Mutating a minibinder against a bacterial acyltransferase

The starting design was a 64-residue minibinder that laid a helix and a strand against bacterial 1-acyl-sn-glycerol-3-phosphate acyltransferase. All structures and outcomes here were computed, and none was tested experimentally.

Target sequence: MFYTLAKFLGFLIFKLLFRFGVTGRENIPKTGGFLIAANHLSFLDPPLLALASPRKVFYAAKKGVEHALPHFILKRLGAFRIEKGIRTAMQLLKMGKPIVIFPEGARSSDGSLNKPYSGIGFLAIKAKVPAIPTLIKGTEKALPKKGKMIRPRKVEVIFGQPLFPQYSEKKNGYQEMSEEVMRRIQVLKGDD

Starting binder: SVKLSKEKEAAMKALFRYILIMFGKETDTLYFEMPDENGNTIILRAPVTLYDDGDVDFTATQIN

Here is the predicted structure of the unmutated complex.
């Protein structure tokens, strides 16, 4: 009850401030575990995904985020530490809980990007759950990372169609699924 | 100082609370753009304080 009310109020706030839009909510499974694999552009992205999803989602905390937030806040947001994230993520997925993954490689400019998102295929294949390619748009214009200027720009979350884990349970299969998820995120972005 | 509608003020307090918590700070200066009544972009400077009970205070001043 309180979670649903908080989401409704949060949605109204983001609608007021940023003309928040959500597309593809029908692609979110109604039951069972799944992965939301989303690009990451802004500190606005985690709350936007929580508001956009019809299901309560849990976050894989990026290394170092525990230095930015008190532990009790991380616990309430469903965050967990990166170095323990695979085990915890697997448990949550097997309990039928959805997990948000930000493949940090999509934002790195040095070409070492593929390592963080390779876990998408591993988790999806091993837990036998779909991955939902997800695009977040406009948050970098509304509040860039480490910026202090807030702009009333349109922000959007677009959920793509589920990608099911029908891949080899070997390293190449994990990589193939991870690469396909990233390709589908790029397709959602288009040539915009 | 600039007066905001009650709805916009509440929304900005909620957003500022989230930002300060994410930065691990109890005070900071944040900025936001909004249109004036003629559609011109104004920039507001807002020193923000986050109190222990979770309440947030800010005062917005136009700087352009």
């Amino acid at each position: 009850m309180f979670y649903t009310l908080a989401k409704f109020l949060g949605f109204l706030i983001f609608k007021l401030l940023f003309r928040f839009g959500v597309t593809g909510r029908e692609n979110i499974p109604k039951t069972g575990g799944f992965l939301i694999a989303a690009n990451h552009l802004s500190f606005l992205d985690p709350p936007l995904l929580a508001l956009a999803s019809p299901r309560k989602v849990f976050y894989a905390a990026k290394k170092g985020v525990e230095h930015a937030l008190p532990h009790f806040i991380l616990k309430r947001l469903g965050a967990f530490r990166i170095e323990k994230g695979i085990r915890t993520a697997m448990q949550l997925l097997k309990m039928g809980k959805p997990i948000v993954i930000f493949p940090e490689g999509a934002r790195s400019s040095d070409g070492s990007l593929n390592k963080p998102y390779s876990g998408i295929g591993f988790l999806a294949i091993k837990a036998k759950v779909p991955a939902i390619p997800t695009l977040i748009k406009g948050t970098e214009k509304a509040l860039p990372k480490k910026g202090k200027m807030i702009r009333p720009r349109k922000v959007e979350v677009i959920f793509g169609q589920p990608l099911f884990p029908q891949y080899s349970e070997k390293k190449n299969g994990y990589q193939e699924m991870s690469e396909e998820v990233m390709r589908r995120i790029q397709v959602l972005k288009g040539d915009d | 100082s600039v007066k905001l509608s009650k709805e916009k003020e509440a929304a900005m307090k909620a957003l500022f609370r989230y930002i300060l918590i994410m930065f691990g700070k109890e005070t900071d200066t944040l900025y936001f753009e909004m249109p004036d009544e003629n559609g011109n972009t104004i920039i507001l400077r807002a020193p923000v304080t986050l109190y222990d009970d979770g309440d947030v205070d800010f005062t917005a001043t136009q700087i352009n």

Along the binder's helix, Ala11, Met12 and Leu15 covered a hydrophobic patch formed by target Ile13, Leu17 and Phe18. Binder Ile19 reached target Leu143 and Ile150, while binder Tyr18 hydrogen-bonded to the backbone of target Phe43. The binder's first strand ran beside a target loop, with Tyr31 and Glu33 making backbone hydrogen bonds to it. Binder Asp28 and Glu33 formed salt bridges with that loop's Lys148 and Arg151, respectively. Every mutation below was made in the binder, starting from the current lead.

Round 1 combined Ile19Ala and Leu30Phe, and the predicted interaction suffered. Ala19 lost target Leu143 and Ile150, the pose shifted, and position 30 moved from target Lys148 to Lys62 and Ile82. Binder Ile43 also left target Met149. Shrinking residue 19 may have removed a hydrophobic anchor, although the two effects were not separated.

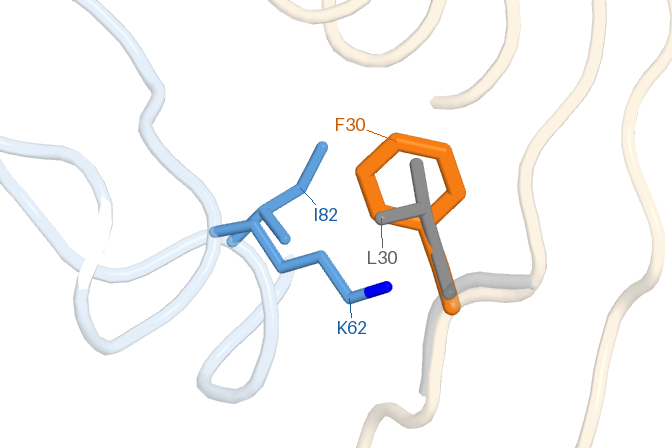
Leu30Phe near target Lys62 and Ile82, with the old binder laid onto the new pose, the old side chain gray, the new one orange and target residues blue. The close-ups each come from a single predicted structure, whose polar contacts are dashed; a bond that most other predictions lack is treated as absent in the text.

Round 2 checked Ile21Thr in silico, and it looked like a wash. Isoleucine had rested on target Ile73, whereas the smaller, more polar threonine met Ala68, and binder Tyr31 gained packing against target Lys148. The new contacts seemed worth about as much as the old, and the starting design remained the current lead.

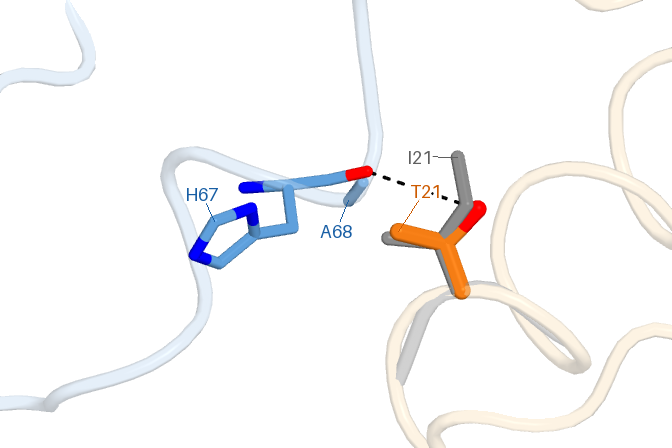
Ile21Thr beside target His67 and Ala68, with the old binder laid onto the new pose.

With Lys8Arg in round 3, the binder was expected to bind more tightly, and this variant became the current lead. Lysine had grazed target Leu16, and arginine brushed both Leu16 and Leu17. Arginine keeps the positive charge on a broader, flatter tip, but such faint contacts did not clearly explain the gain.

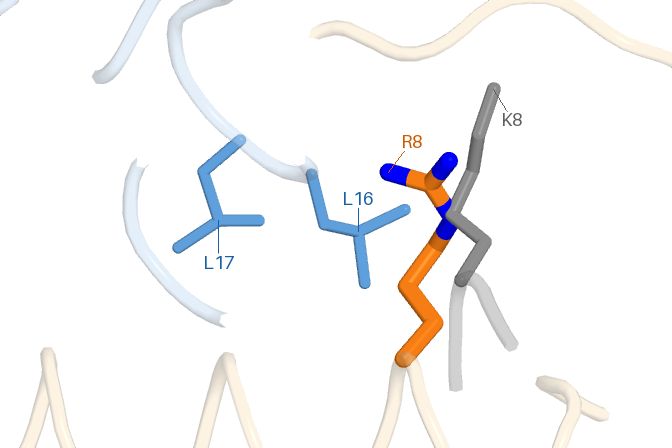
Lys8Arg beside target Leu16 and Leu17.

Round 4 paired Leu30Ala with Glu33His, and predicted affinity sank far below that of the current lead. The variant could not be placed reliably. Leu30 had lain against target Lys148, and Glu33 had formed the salt bridge to target Arg151. Removing both bulk and negative charge plausibly loosened the strand's hold on the loop.

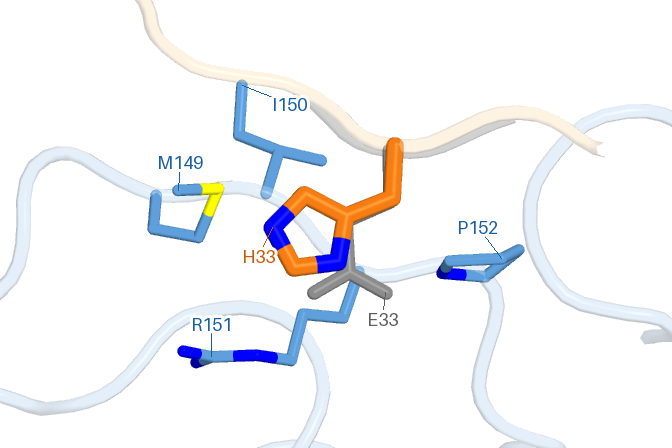
Glu33His laid onto the earlier pose, with target Met149, Ile150, Arg151 and Pro152.

Round 5 assessed Leu30Ile, whose computed binding was far weaker than that of the current lead. Residue 30 switched from target Lys148 to Ile150, while binder Ile19 lost its contact with that same isoleucine. Leucine and isoleucine are equal in size, but isoleucine branches closer to the backbone, so shape apparently mattered here beyond hydrophobicity alone.

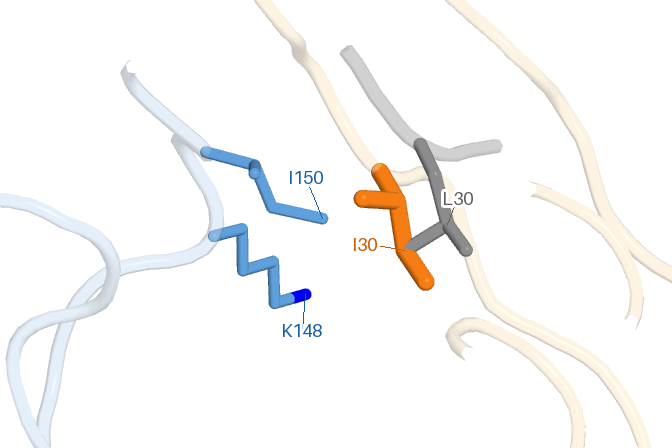
Leu30Ile with target Lys148 and Ile150.

In round 6, the modeled complex suggested that Ile21Thr with Glu26Lys tightened binding, and both were carried forward. Residue 21 touched target Ala68 and Leu69 before and after, and neither side chain at loop position 26 made lasting contact with the target. Because Ile21Thr had been neutral on the starting design, the charge reversal or the combination may have been responsible. The contacts offered no explanation.

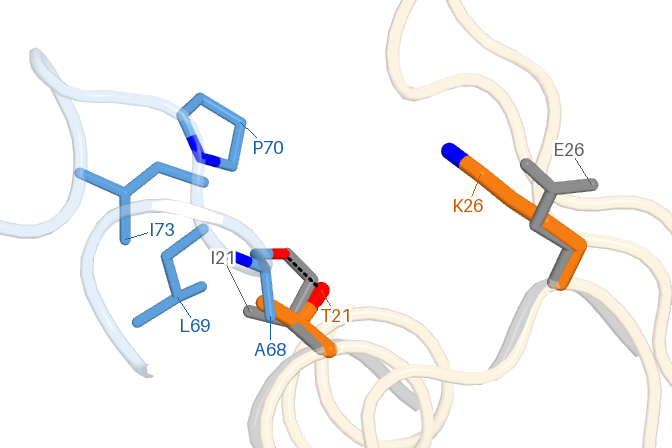
Ile21Thr and Glu26Lys, with target Ala68, Leu69, Pro70 and Ile73.

Round 7 introduced Tyr18Ile and Leu30Glu, and the predicted interaction suffered badly, leaving no dependable placement. Tyr18 had nestled against target Phe43 and Pro47, making a hydrogen bond that an isoleucine side chain cannot. Glu30 put a charge where leucine had leaned on target Lys148. Either change could have done the damage, and any attraction to that lysine evidently failed to compensate.

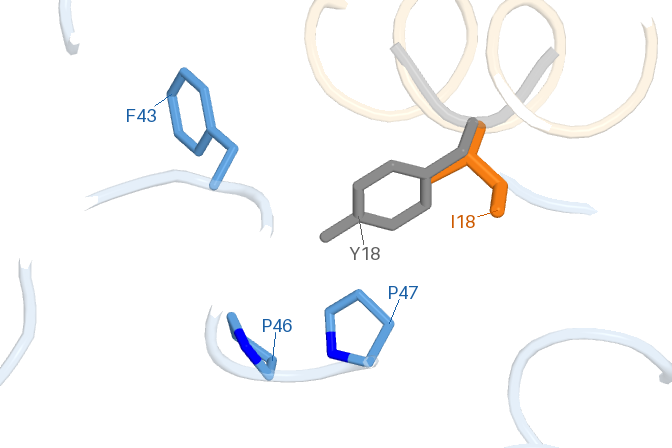
Tyr18Ile laid onto the earlier pose, with target Phe43, Pro46 and Pro47.

Round 8 tried Ala11Val in silico, and it looked like a downgrade. Valine touched target Ile13 and Leu17, just as alanine had. With no new partner for the extra bulk, it may have crowded a snug fit, and valine is also less comfortable in a helix.

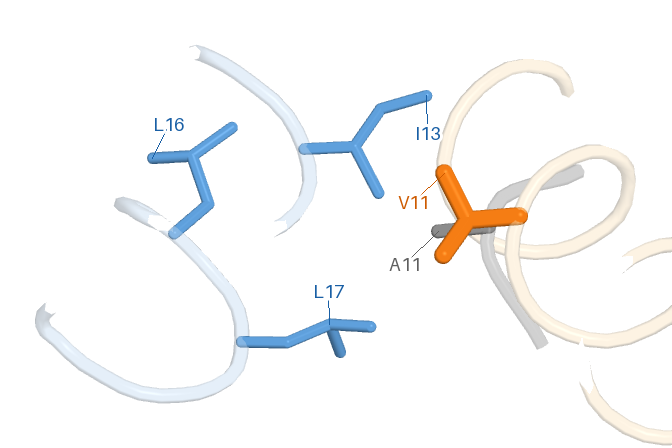
Ala11Val facing target Ile13, Leu16 and Leu17.

With Arg8Lys and Thr21Val in round 9, the binder was expected to bind less tightly. Lys8 gave up the light touch on target Leu17. Val21, with a methyl in place of threonine's hydroxyl, kept target Leu69 but lost Ala68. Undoing round 3 might alone have accounted for the decline, so valine's share was uncertain.

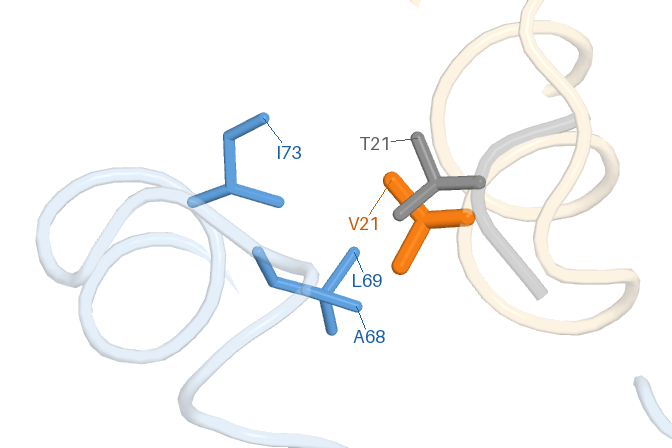
Thr21Val near target Ala68, Leu69 and Ile73.

Round 10 brought Ile19Met and Phe23Met, and predicted affinity stayed about level with the current lead, which was retained. Met19 still reached target Leu143 and Ile150, and Met23 still met target Phe43. Flexible, nonpolar methionine apparently covered these surfaces about as well as the original pair.

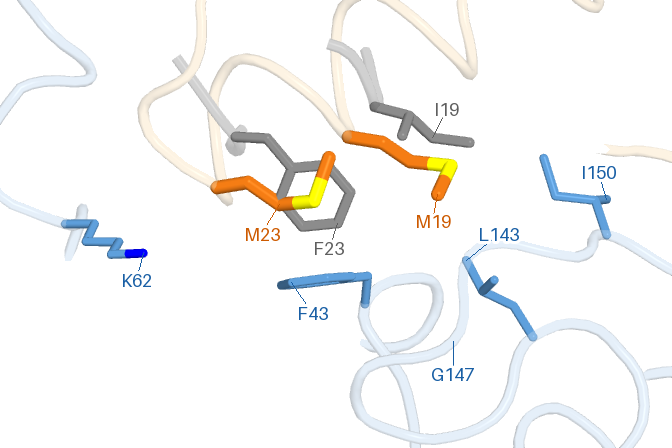
Ile19Met and Phe23Met among target residues including Phe43, Leu143 and Ile150.

Round 11 assessed Arg8Lys with Leu30Phe, and computed binding was on par with the current lead, so neither was kept. Lys8 again lost its brush with target Leu17. Phe30 preserved leucine's contact with target Lys148, while binder Ile19 came away from target Ile150. Since arginine had earlier beaten lysine, phenylalanine may have offset a loss at position 8.

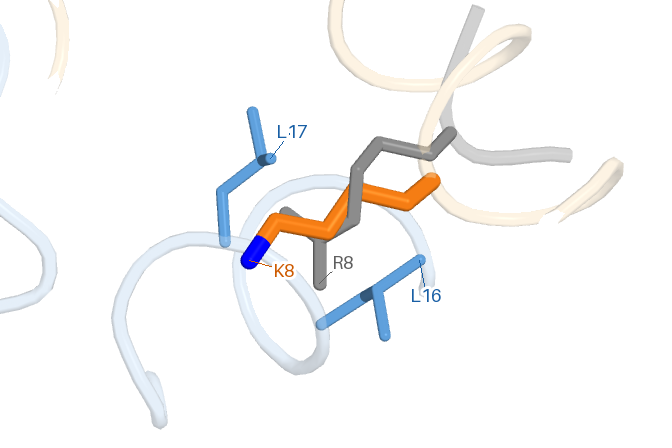
Arg8Lys beside target Leu16 and Leu17.

Round 12 combined Leu30Gln and Glu33Tyr, and the predicted interaction suffered severely. No trustworthy pose emerged. Glutamine put a polar amide where leucine had met target Lys148, and tyrosine could not reproduce the salt bridge to target Arg151. As in round 4, both positions changed together, so the blame could not be divided.

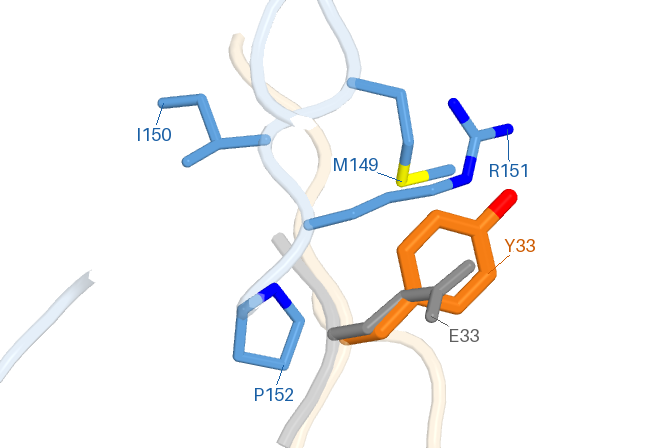
Glu33Tyr laid onto the earlier pose, with target Met149, Ile150, Arg151 and Pro152.

Round 13 checked Ala11Gly with Arg17Tyr in silico, and the pair looked like a downgrade. Gly11 only skimmed target Ile13 and Leu17, where alanine had fitted closely. Binder Tyr17 settled against target Ile73, which arginine had scarcely reached. Losing the methyl group, along with glycine's tendency to destabilize helices, may have outweighed that added contact.

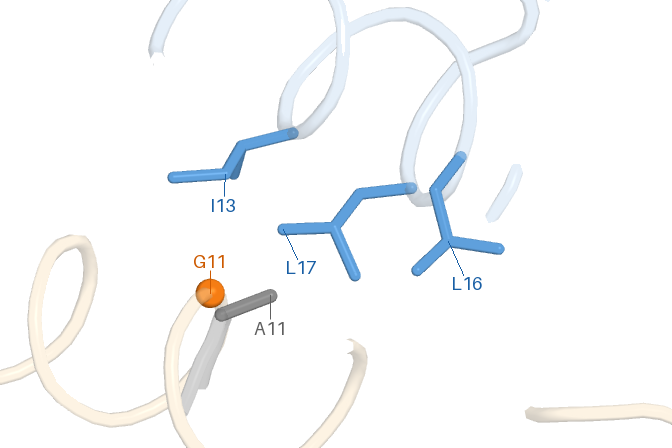
Ala11Gly facing target Ile13, Leu16 and Leu17.

With Leu30Met and Tyr31Leu in round 14, the binder was expected to bind less tightly. Met30 kept target Lys148 and added Ile150, and binder Arg8 settled onto target Leu16. Leu31 retained the backbone hydrogen bonds and its contact with target Met149 but stopped packing against Lys148, while binder Ile43 lost target Met149. Preserving the backbone pairing was apparently not enough when the side chains around it fitted differently.

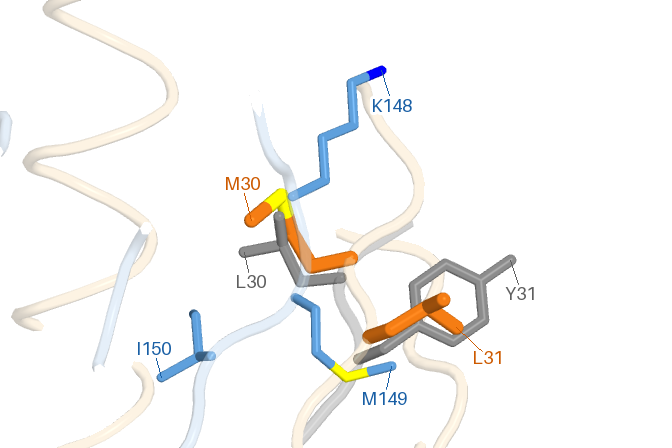
Leu30Met and Tyr31Leu along target Lys148, Met149 and Ile150.

Round 15 paired Ile19Leu with Leu30Phe, and predicted affinity rose above that of the current lead. Both were kept. Leu19 held target Leu143 but released Ile150, and Phe30 lay against target Lys148 as leucine had. An aromatic ring can cover the hydrocarbon stem of a lysine, and Leu19 retained bulk that alanine had lacked in round 1. Both may have helped, though neither was tested alone.

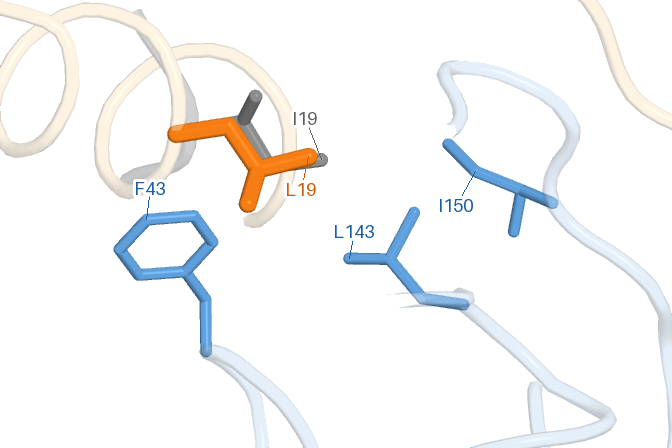
Ile19Leu with target Phe43, Leu143 and Ile150.

In round 16, the modeled complex suggested that Asp57Glu left binding essentially unchanged, and the current lead stood. Neither residue, on the binder's third strand, made sustained contact with the target, so lengthening the side chain while keeping its charge presumably mattered little.

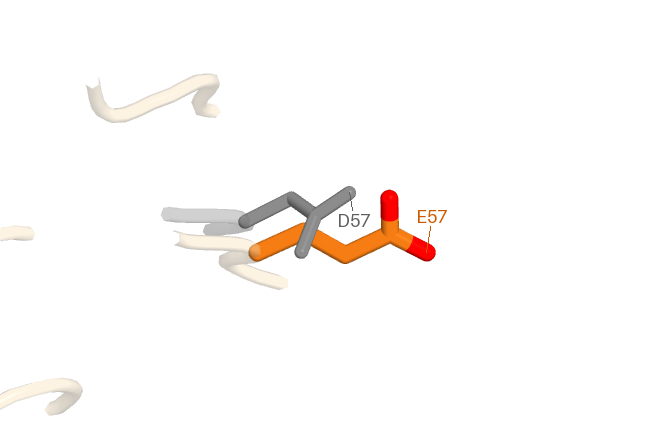
Asp57Glu, with no target residue near enough to be drawn.

Round 17 introduced Leu15Ala, and the predicted interaction suffered greatly. Leu15 had spanned target Leu17, Phe18 and Ile150, linking the helical patch to the loop, whereas alanine merely grazed Leu17. The truncation probably left a hydrophobic gap, and a new salt bridge from binder Glu33 to target Arg153 did not make up for it.

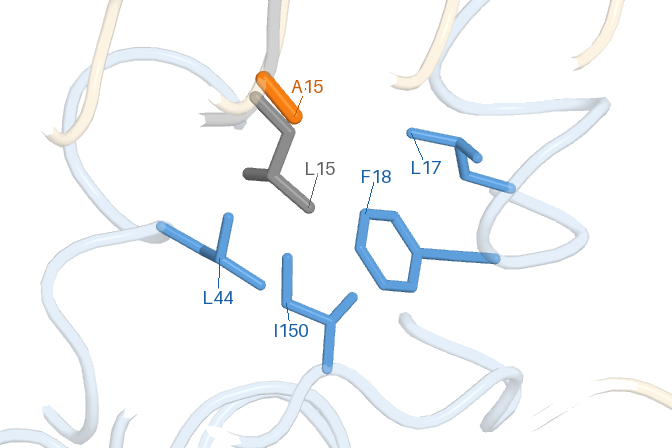
Leu15Ala with target Leu17, Phe18, Leu44 and Ile150.

The best design came from round 15. It carried Lys8Arg, Ile19Leu, Ile21Thr, Glu26Lys and Leu30Phe, had a confidently modeled interface, and was predicted to bind far better than the start.

Final binder: SVKLSKEREAAMKALFRYLLTMFGKKTDTFYFEMPDENGNTIILRAPVTLYDDGDVDFTATQIN

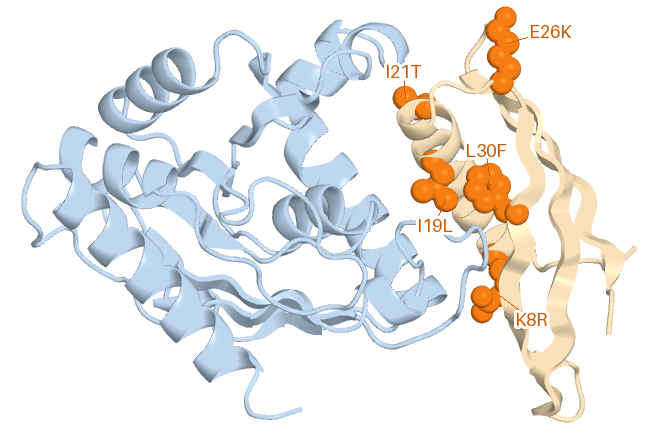
The whole final complex, with the target pale blue, the binder pale orange and side chains that differ from the start as orange spheres.

Against this target, the predictions favored a binder helix with carefully sized hydrophobic side chains. That meant alanine at 11 against target Ile13 and Leu17, leucine at 15 to bridge target Leu17, Phe18 and Ile150, and a sizeable nonpolar residue at 19 against target Leu143. The best design also presented Tyr18 and Phe23 to target Phe43, although methionines at 19 and 23 were tolerated together. Arg8 and the pairing of Thr21 with Lys26 were favored for less evident reasons.

Along the strand, the predictions favored backbone pairing with the target loop, supported by binder Tyr31, with phenylalanine or leucine at 30 against target Lys148 and glutamate at 33 opposite target Arg151. The clearest things to avoid were valine at 11, alanine at 15 and isoleucine at 30, each unfavorable on its own. Paired mutations also argued, less directly, against glycine at 11, alanine at 19, small or polar residues at 30, and giving up binder Tyr18, Tyr31 or Glu33.